The binder covers a patch of a bacterial macro-domain protein, O-acetyl-ADP-ribose deacetylase, where a loop offering both hydrophobic side chains and backbone polar groups runs between two strands, beside a helical surface. Every structure here is computed, and each effect on binding comes from a calculated interface score rather than an experiment.

Target sequence: MMITYVKGNLLEDKAEALVNTVNTVGVMGKGIALAFKQAFPHNFRVYADACKTGTFGIGKILPVRDTNLLYGDKLIVNLPTKAHWRQPSEYEFVEAGLIALVDYLKANAVGSLALPALGCGNGGLRWDVVKPMIERYLEQFDIDIVVYEPL

Starting minibinder: PKPLEDMSKEELEKKANNLLKQLRKSKDDDEKKDLMNQIIDVIKVLMENFGEGHDLEDYKMQAKLIMKFFKEQLGKKSDKKIKKLEKEVKKYE

Backbone model:
């Protein structure tokens, strides 16, 4: 198991898969989600449609293949940490998202993964609580995992 | 070498990505400026030959990210290249 903690721009990570923290109402308006919308607009369109049709919600993830000239080909894993962009993140939502991510990683070949401090930015969750939660769920995997710490 | 106008969409996208990787690794200001010119040329052809519907809007958005990346790579010395790329994007307003 190799979980590495770094600071920097998640979008620039070399990992095959990048985790994007989202709400379930179809808006990527702030923080890392806005950066994902700007870099991966196809991913945003798929995510927005899934929110609109009700096929995406808390406790589910939405993996989308997309490409960007600067960042390359990526698997974008949309993981909901909020029900609505006006609401704080909740630890239960992060945990449910991690469970779904674990199920996905067990069922699908992913060579490497990078993720943010889930729910700790605009979501208001404490990093000292979320960090051990991430470790509990992801330390079982033998792939390279990079976690981007809160600024 | 194959002219840019004869390249497929996939070939142009791969070329742009490879040039952007070279720019990131470069430590020479003149080399960076030359790479920026080449990147701008590739983006221009992508928008001209393959820029329609969502693809055009996606390329315009990516060009804006690349302008920011140019600034990160060379600071104020990149301003002329940023303006050159911005001019190409504005053709499609």
């Amino acid at each position: 198991m190799m979980i590495t903690y770094v600071k920097g721009n998640l979008l620039e990570d070399k990992a095959e898969a990048l985790v994007n923290t989202v709400n379930t109402v179809g808006v990527m308006g702030k923080g890392i989600a806005l950066a994902f919308k700007q870099a991966f607009p196809h991913n945003f369109r798929v995510y927005a449609d899934a929110c609109k049709t009700g096929t995406f919600g808390i406790g589910k993830i939405l993996p989308v293949r997309d490409t960007n000239l600067l960042y390359g080909d990526k698997l974008i894993v949309n993981l909901p940490t909020k029900a609505h962009w006006r609401q704080p993140s909740e630890y239960e939502f992060v945990e449910a998202g991690l469970i779904a991510l674990v199920d996905y990683l067990k069922a699908n070949a992913v060579g490497s993964l990078a993720l943010p401090a889930l729910g700790c930015g605009n979501g208001g969750l404490r990093w000292d609580v979320v960090k051990p939660m991430i470790e509990r769920y992801l330390e079982q995997f033998d792939i390279d995992i990079v976690v981007y710490e809160p600024l | 070498p194959k002219p840019l106008e004869d390249m497929s969409k996939e070939e142009l996208e791969k070329k742009a990505n490879n040039l952007l990787k070279q720019l990131r690794k470069s430590k020479d200001d003149d080399e960076k400026k030359d790479l920026m010119n080449q990147i701008i040329d590739v983006i221009k052809v992508l928008m001209e030959n393959f820029g329609e519907g969502h693809d055009l809007e996606d390329y315009k958005m990516q060009a804006k990210l690349i302008m920011k990346f140019f600034k990160e790579q060379l600071g104020k010395k990149s301003d002329k290249k940023i303006k050159k790329l911005e001019k190409e994007v504005k053709k499609y307003e």

The target's loop spans Asn68 to Gly72, flanked by Thr67 and Asp73, while its helices contribute Glu12, Gln38, Ala39, Pro41, His42 and Arg45. The binder meets them mainly with helices 1 and 3. All replacements are in the binder, and each variant is made from and compared with the incumbent, the best design so far.

What does Ala16Arg do in helix 1?

Result: The variant is far inferior by the score. Ala16 rests against target Leu69, whereas with arginine the complex cannot be modelled reliably. A long, charged side chain probably fits poorly so close to that leucine.

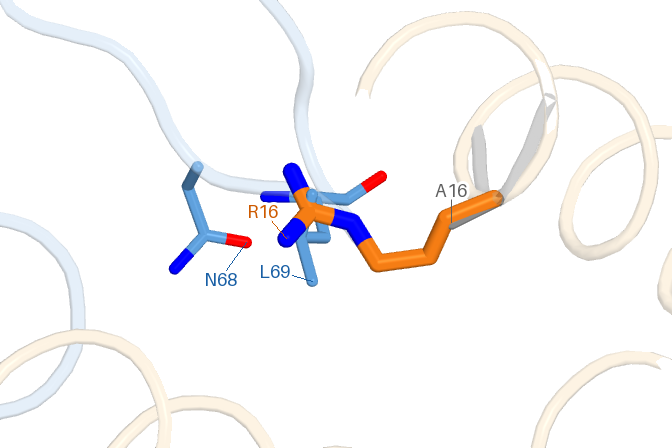
Ala16Arg laid onto the incumbent's pose near target Asn68 and Leu69, with the old side chain gray, the new one orange and target residues blue. Throughout, dashed lines are the polar contacts of just the one model drawn; a bond that most other predictions lack is treated as absent in the text.

How does Glu13Tyr + His54Asp + Met61Tyr + Gln62Asn fare?

Result: The predicted effect is strongly negative. Tyr13 adds contact with target Thr67, and Tyr61 stays against target Gln38, but Asp54 only grazes target Arg45. Position 62 trades its hydrogen bond to the target's Leu69 backbone for one to Asn68, and binder Leu20 loses touch with Leu69. The blame cannot be assigned to one replacement.

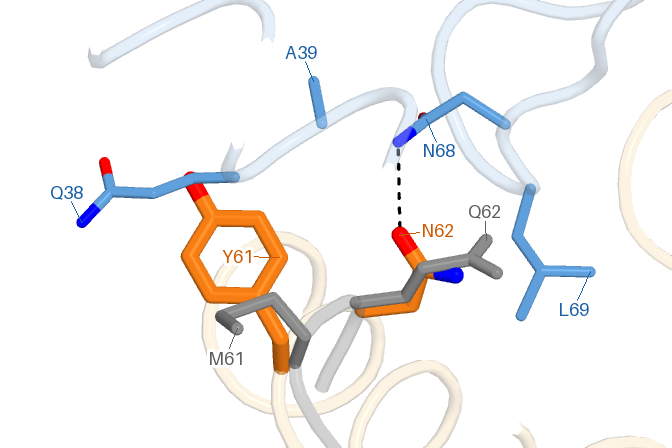
Gln62Asn and Met61Tyr with target Gln38, Ala39, Asn68 and Leu69.

What comes of Leu46Phe + Asp58Glu + Gln62Lys + Glu72Lys?

Result: By the score, this is far inferior, and its placement is uncertain. Lys72 could relieve repulsion from target Glu12, but the set also alters Asp58's salt bridge partner role with target Arg45 and the Leu46 and Gln62 side chains beside target Leu69. Their separate effects are unknown.

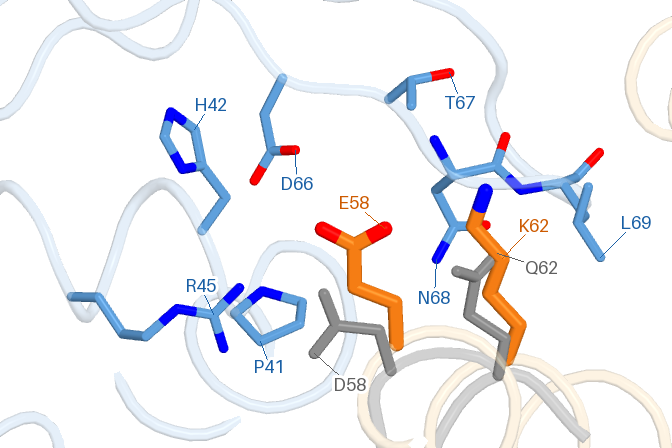
Asp58Glu and Gln62Lys laid onto the incumbent's pose near target Pro41, Arg45, Asn68 and Leu69.

What about His54Gln alone, in helix 3?

Result: The predicted effect is about neutral, so the incumbent stays. Glutamine lies against target Arg45 as histidine does, suggesting that this contact needs no ring.

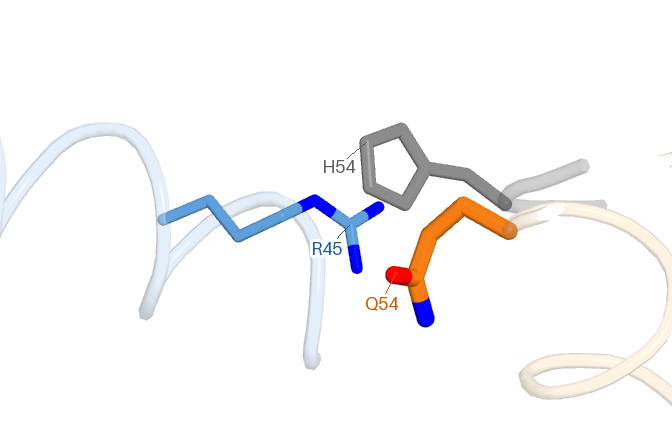
His54Gln beside target Arg45.

What follows from Tyr59His, also in helix 3?

Result: This variant is inferior by the score. Tyr59 brushes target Leu69, while the smaller histidine makes no lasting contact. Binder Glu13 also ends up near the like-charged target Asp73. Either change may contribute.

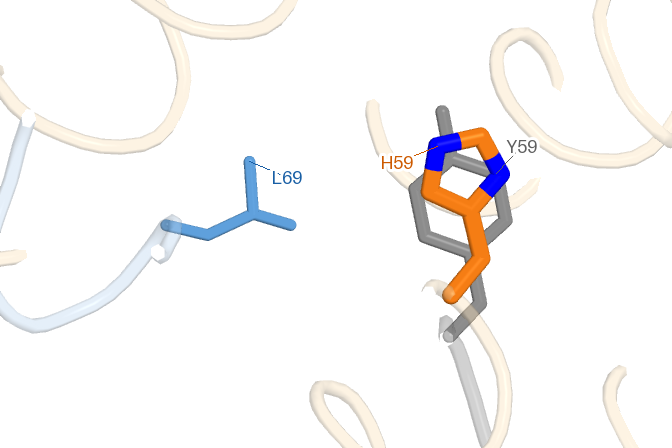
Tyr59His with target Leu69.

How does the interface respond to Leu20Asn in helix 1?

Result: The predicted effect is positive, and the variant becomes the incumbent. Leu20 lies against target Leu69 and Leu70. Asparagine keeps the Leu70 contact and hydrogen-bonds to the Leu69 backbone, while binder Asn17 gains hydrogen bonds with the backbone of both leucines. Even beside hydrophobic side chains, a small amide can apparently pay by satisfying the loop's backbone.

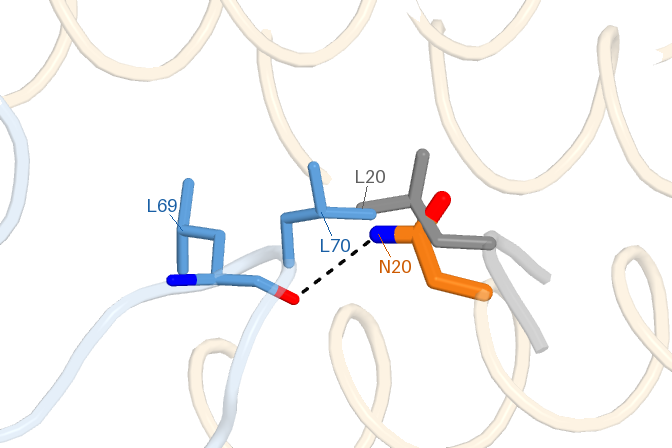
Leu20Asn with target Leu69 and Leu70.

And Gln62Asn by itself, in helix 3?

Result: Superior by the score, it joins Asn20 in the incumbent. Like glutamine, asparagine touches target Asn68 and Leu69 and hydrogen-bonds to the Leu69 backbone. Binder Tyr59 now settles against Leu69, and Met61 against target Pro41, so the shorter amide may let the helix sit closer. Its earlier appearance in a losing set shows how little a group reveals about one member.

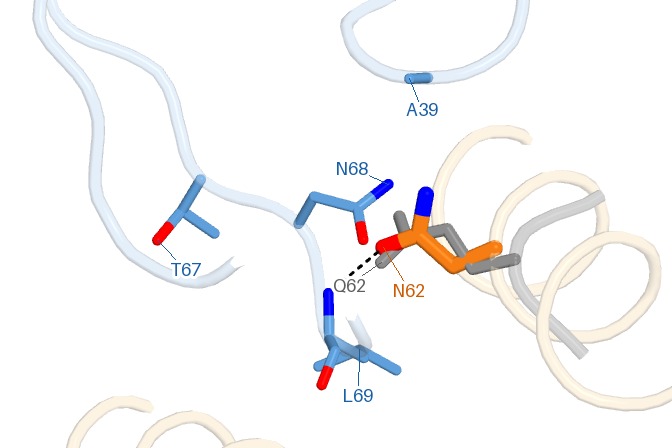
Gln62Asn with target Ala39, Thr67, Asn68 and Leu69.

What happens with Asn20Gln?

Result: The predicted effect is sharply negative. The longer amide still touches target Leu70, but its hydrogen bond moves from the backbone of Leu69 to that of Leu70. Binder Asn17 also loses its backbone-to-backbone bond with Leu69. One extra methylene seems enough to misalign the network.

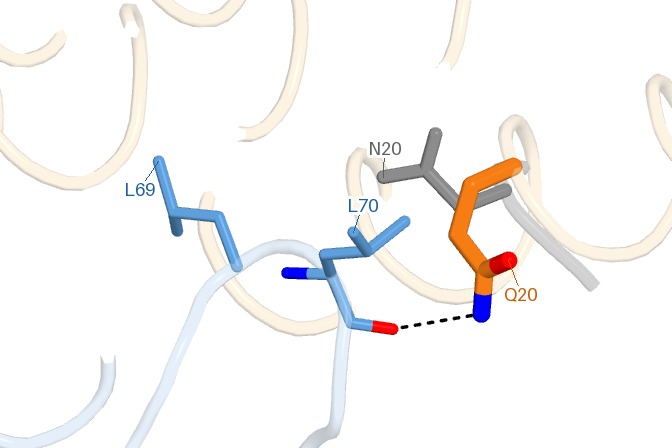
Asn20Gln with target Leu69 and Leu70.

Where does Asn17Trp + Asp58Ser + Tyr59Trp + Glu72Asn lead?

Result: The variant is far inferior by the score, with no dependable model of the complex. It removes the Asn17 amide from the target loop, takes away the charge that pairs with target Arg45, and adds bulk beside target Leu69. Any of these could matter.

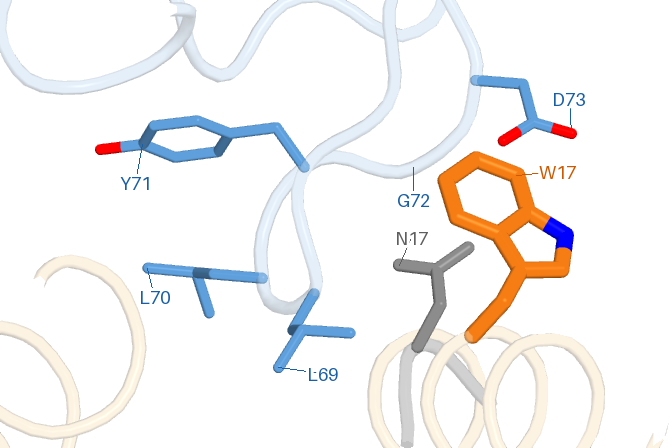
Asn17Trp laid onto the incumbent's pose along target Leu69 to Asp73.

What is the effect of Ala16Phe + Arg24Pro + Tyr59Met + Leu65Phe?

Result: It is predicted to be strongly negative, and the binder's position is unresolved. Phenylalanines replace smaller side chains facing target Leu69 and Ala39, while proline may distort helix 1. Crowding and distortion are both plausible, though neither is isolated.

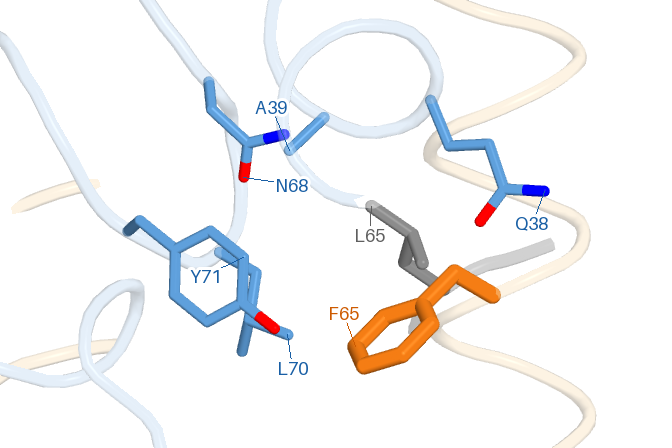
Leu65Phe laid onto the incumbent's pose near target Gln38, Ala39, Leu70 and Tyr71.

What does Leu65Ser do in helix 3?

Result: By the score, serine is inferior. Leucine covers target Ala39, whereas serine gives up that contact and only skims target Leu70. The loss probably reflects a nonpolar patch left unfilled.

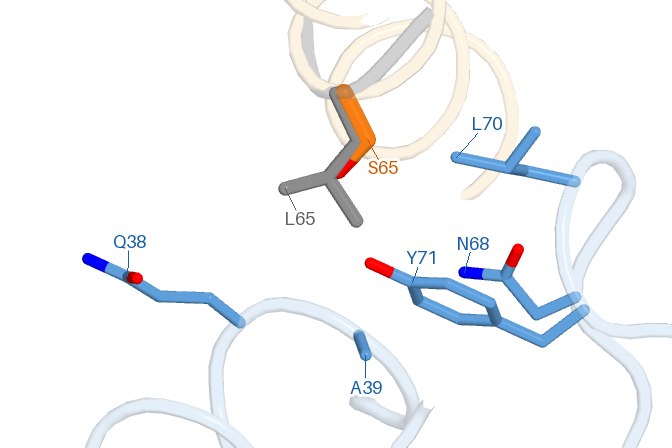
Leu65Ser with target Ala39, Leu70 and Tyr71.

How does Asn17Gln + His54Asn + Met61Leu + Leu65Ile compare?

Result: The predicted effect is positive, and all of these replacements enter the incumbent. Asn17 bonds to the target's Leu69 and Leu70 backbone; Gln17 instead hydrogen-bonds to Thr67, Asp73 and the Asn68 backbone, while touching Leu69 and Gly72. Ile65 keeps target Ala39 and adds Tyr71, Asn54 stays against target Arg45, and Leu61 keeps target Pro41 but leaves Gln38. Binder Tyr59 loses its hold on Leu69. The wider polar network is a plausible cause, but the credit belongs to the set.

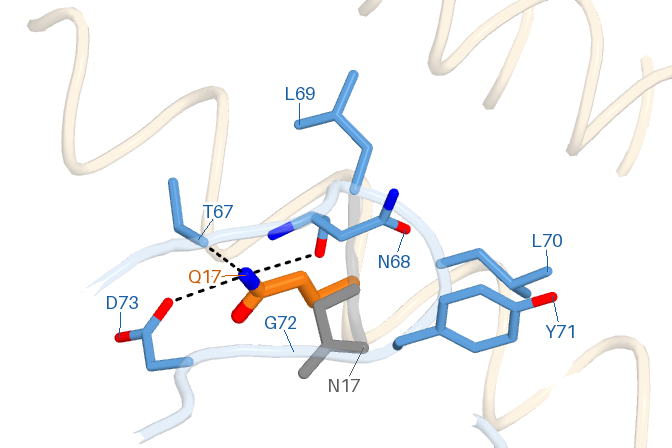
Asn17Gln with target residues Thr67 to Asp73.

What about Met47Leu + Asn49Lys + Asn62Gln + Ile65Glu?

Result: This combination is inferior by the score. Positions 47 and 49, in helix 2, have no persistent target contact before or after, and Gln62 keeps asparagine's partners. Glu65 hydrogen-bonds to target Tyr71 but abandons Ala39. Binder Arg24 gains a salt bridge with target Glu12, and Tyr59 regains target Leu69, yet these do not compensate. The outcome agrees with earlier preferences at 62 and 65 without separating them.

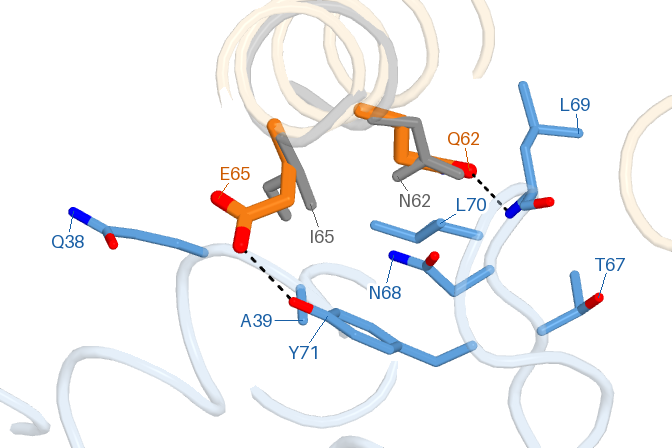
Asn62Gln and Ile65Glu with target Ala39, Asn68, Leu69 and Tyr71.

What does Gln17Trp + Arg24His + Asn54Asp + Leu61Thr bring?

Result: The predicted effect is heavily negative, and the binder shifts on the target. Trp17 merely brushes the loop, without glutamine's hydrogen bonds. Asp54 has little contact with target Arg45, and Thr61 leaves target Pro41. Binder Asp58 loses both Pro41 and its Arg45 salt bridge, and Asn20 switches its backbone bond from target Leu69 to Leu70. A new hydrogen bond from His24 to target Glu12 apparently cannot offset so much disruption.

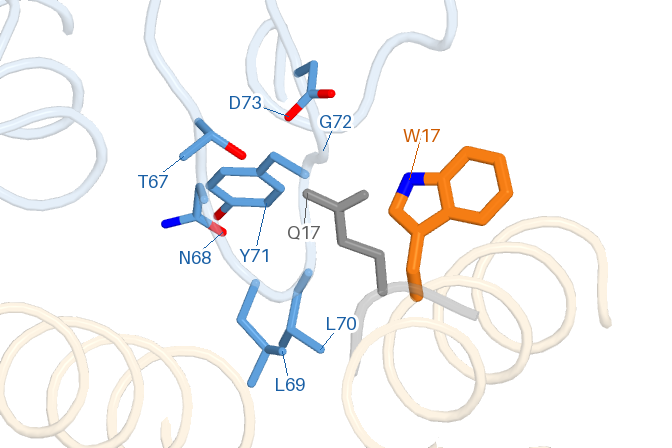
Gln17Trp with target residues Thr67 to Asp73.

How does Lys14Gly + Asn54Asp + Asp58Glu + Ile66Phe turn out?

Result: It is far inferior by the score, and no trustworthy arrangement emerges. Glycine removes Lys14's salt bridge with target Asp73 and may loosen helix 1. Phe66 adds bulk beside target Leu69, and both partners of target Arg45 change. The cause remains open.

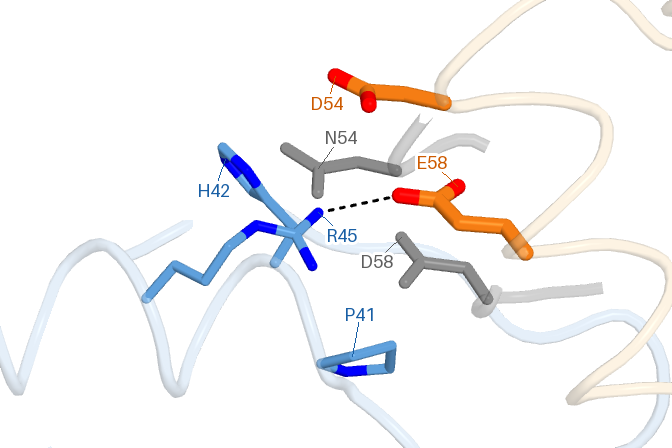
Asp58Glu and Asn54Asp laid onto the incumbent's pose near target Pro41, His42 and Arg45.

What follows from Asn62Leu?

Result: The predicted effect is strongly negative, and the complex can no longer be placed with confidence. Leucine resembles asparagine in size, but its side chain cannot hydrogen-bond to the target's Leu69 backbone. That polar group is probably what the position needs.

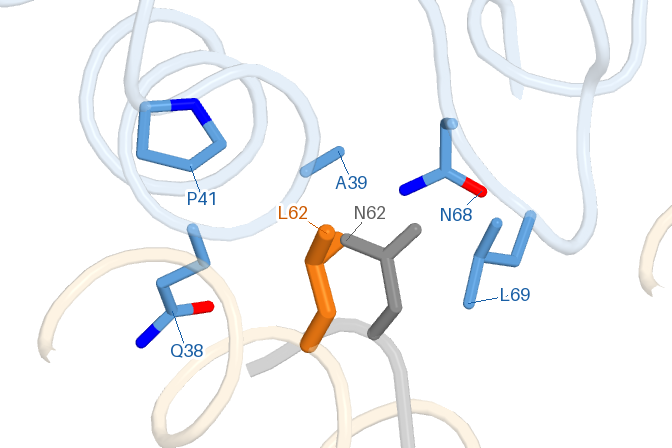
Asn62Leu laid onto the incumbent's pose near target Ala39, Asn68 and Leu69.

The best design overall carries Asn17Gln + Leu20Asn + His54Asn + Met61Leu + Gln62Asn + Leu65Ile. It is far superior to the start by the score, and its interface is modelled with confidence.

Final sequence: PKPLEDMSKEELEKKAQNLNKQLRKSKDDDEKKDLMNQIIDVIKVLMENFGEGNDLEDYKLNAKIIMKFFKEQLGKKSDKKIKKLEKEVKKYE

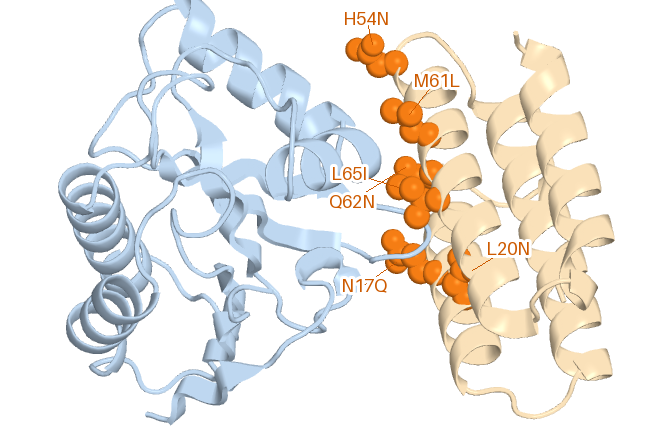
The final complex, with the target pale blue, the binder pale orange and side chains that differ from the start as orange spheres.

The predictions favor a binder that surrounds the target's Leu69 and Leu70 side chains while hydrogen-bonding to their loop's backbone. Binder Ala16, Leu46 and Ile66 supply nonpolar contact with Leu69, and Phe69 with Leu70. Amides supply the hydrogen bonds, and their length matters: asparagine is preferred to glutamine at 20 and 62, while glutamine at 17, tested only in a group, reaches target Thr67 and Asp73.

On the target's helical side, the favored design has a branched hydrophobic residue at 65 over Ala39, leucine at 61 against Pro41, and a neutral polar residue at 54 beside Arg45. It keeps salt bridges from binder Asp58 to target Arg45 and from binder Lys14 to target Asp73, though neither is tested alone.

The predictions argue against arginine at 16, histidine at 59, leucine at 62 and serine at 65. Large side chains at 16 or 17, and aspartate at 54, also appear only in inferior variants, but the evidence there comes mostly from combined replacements.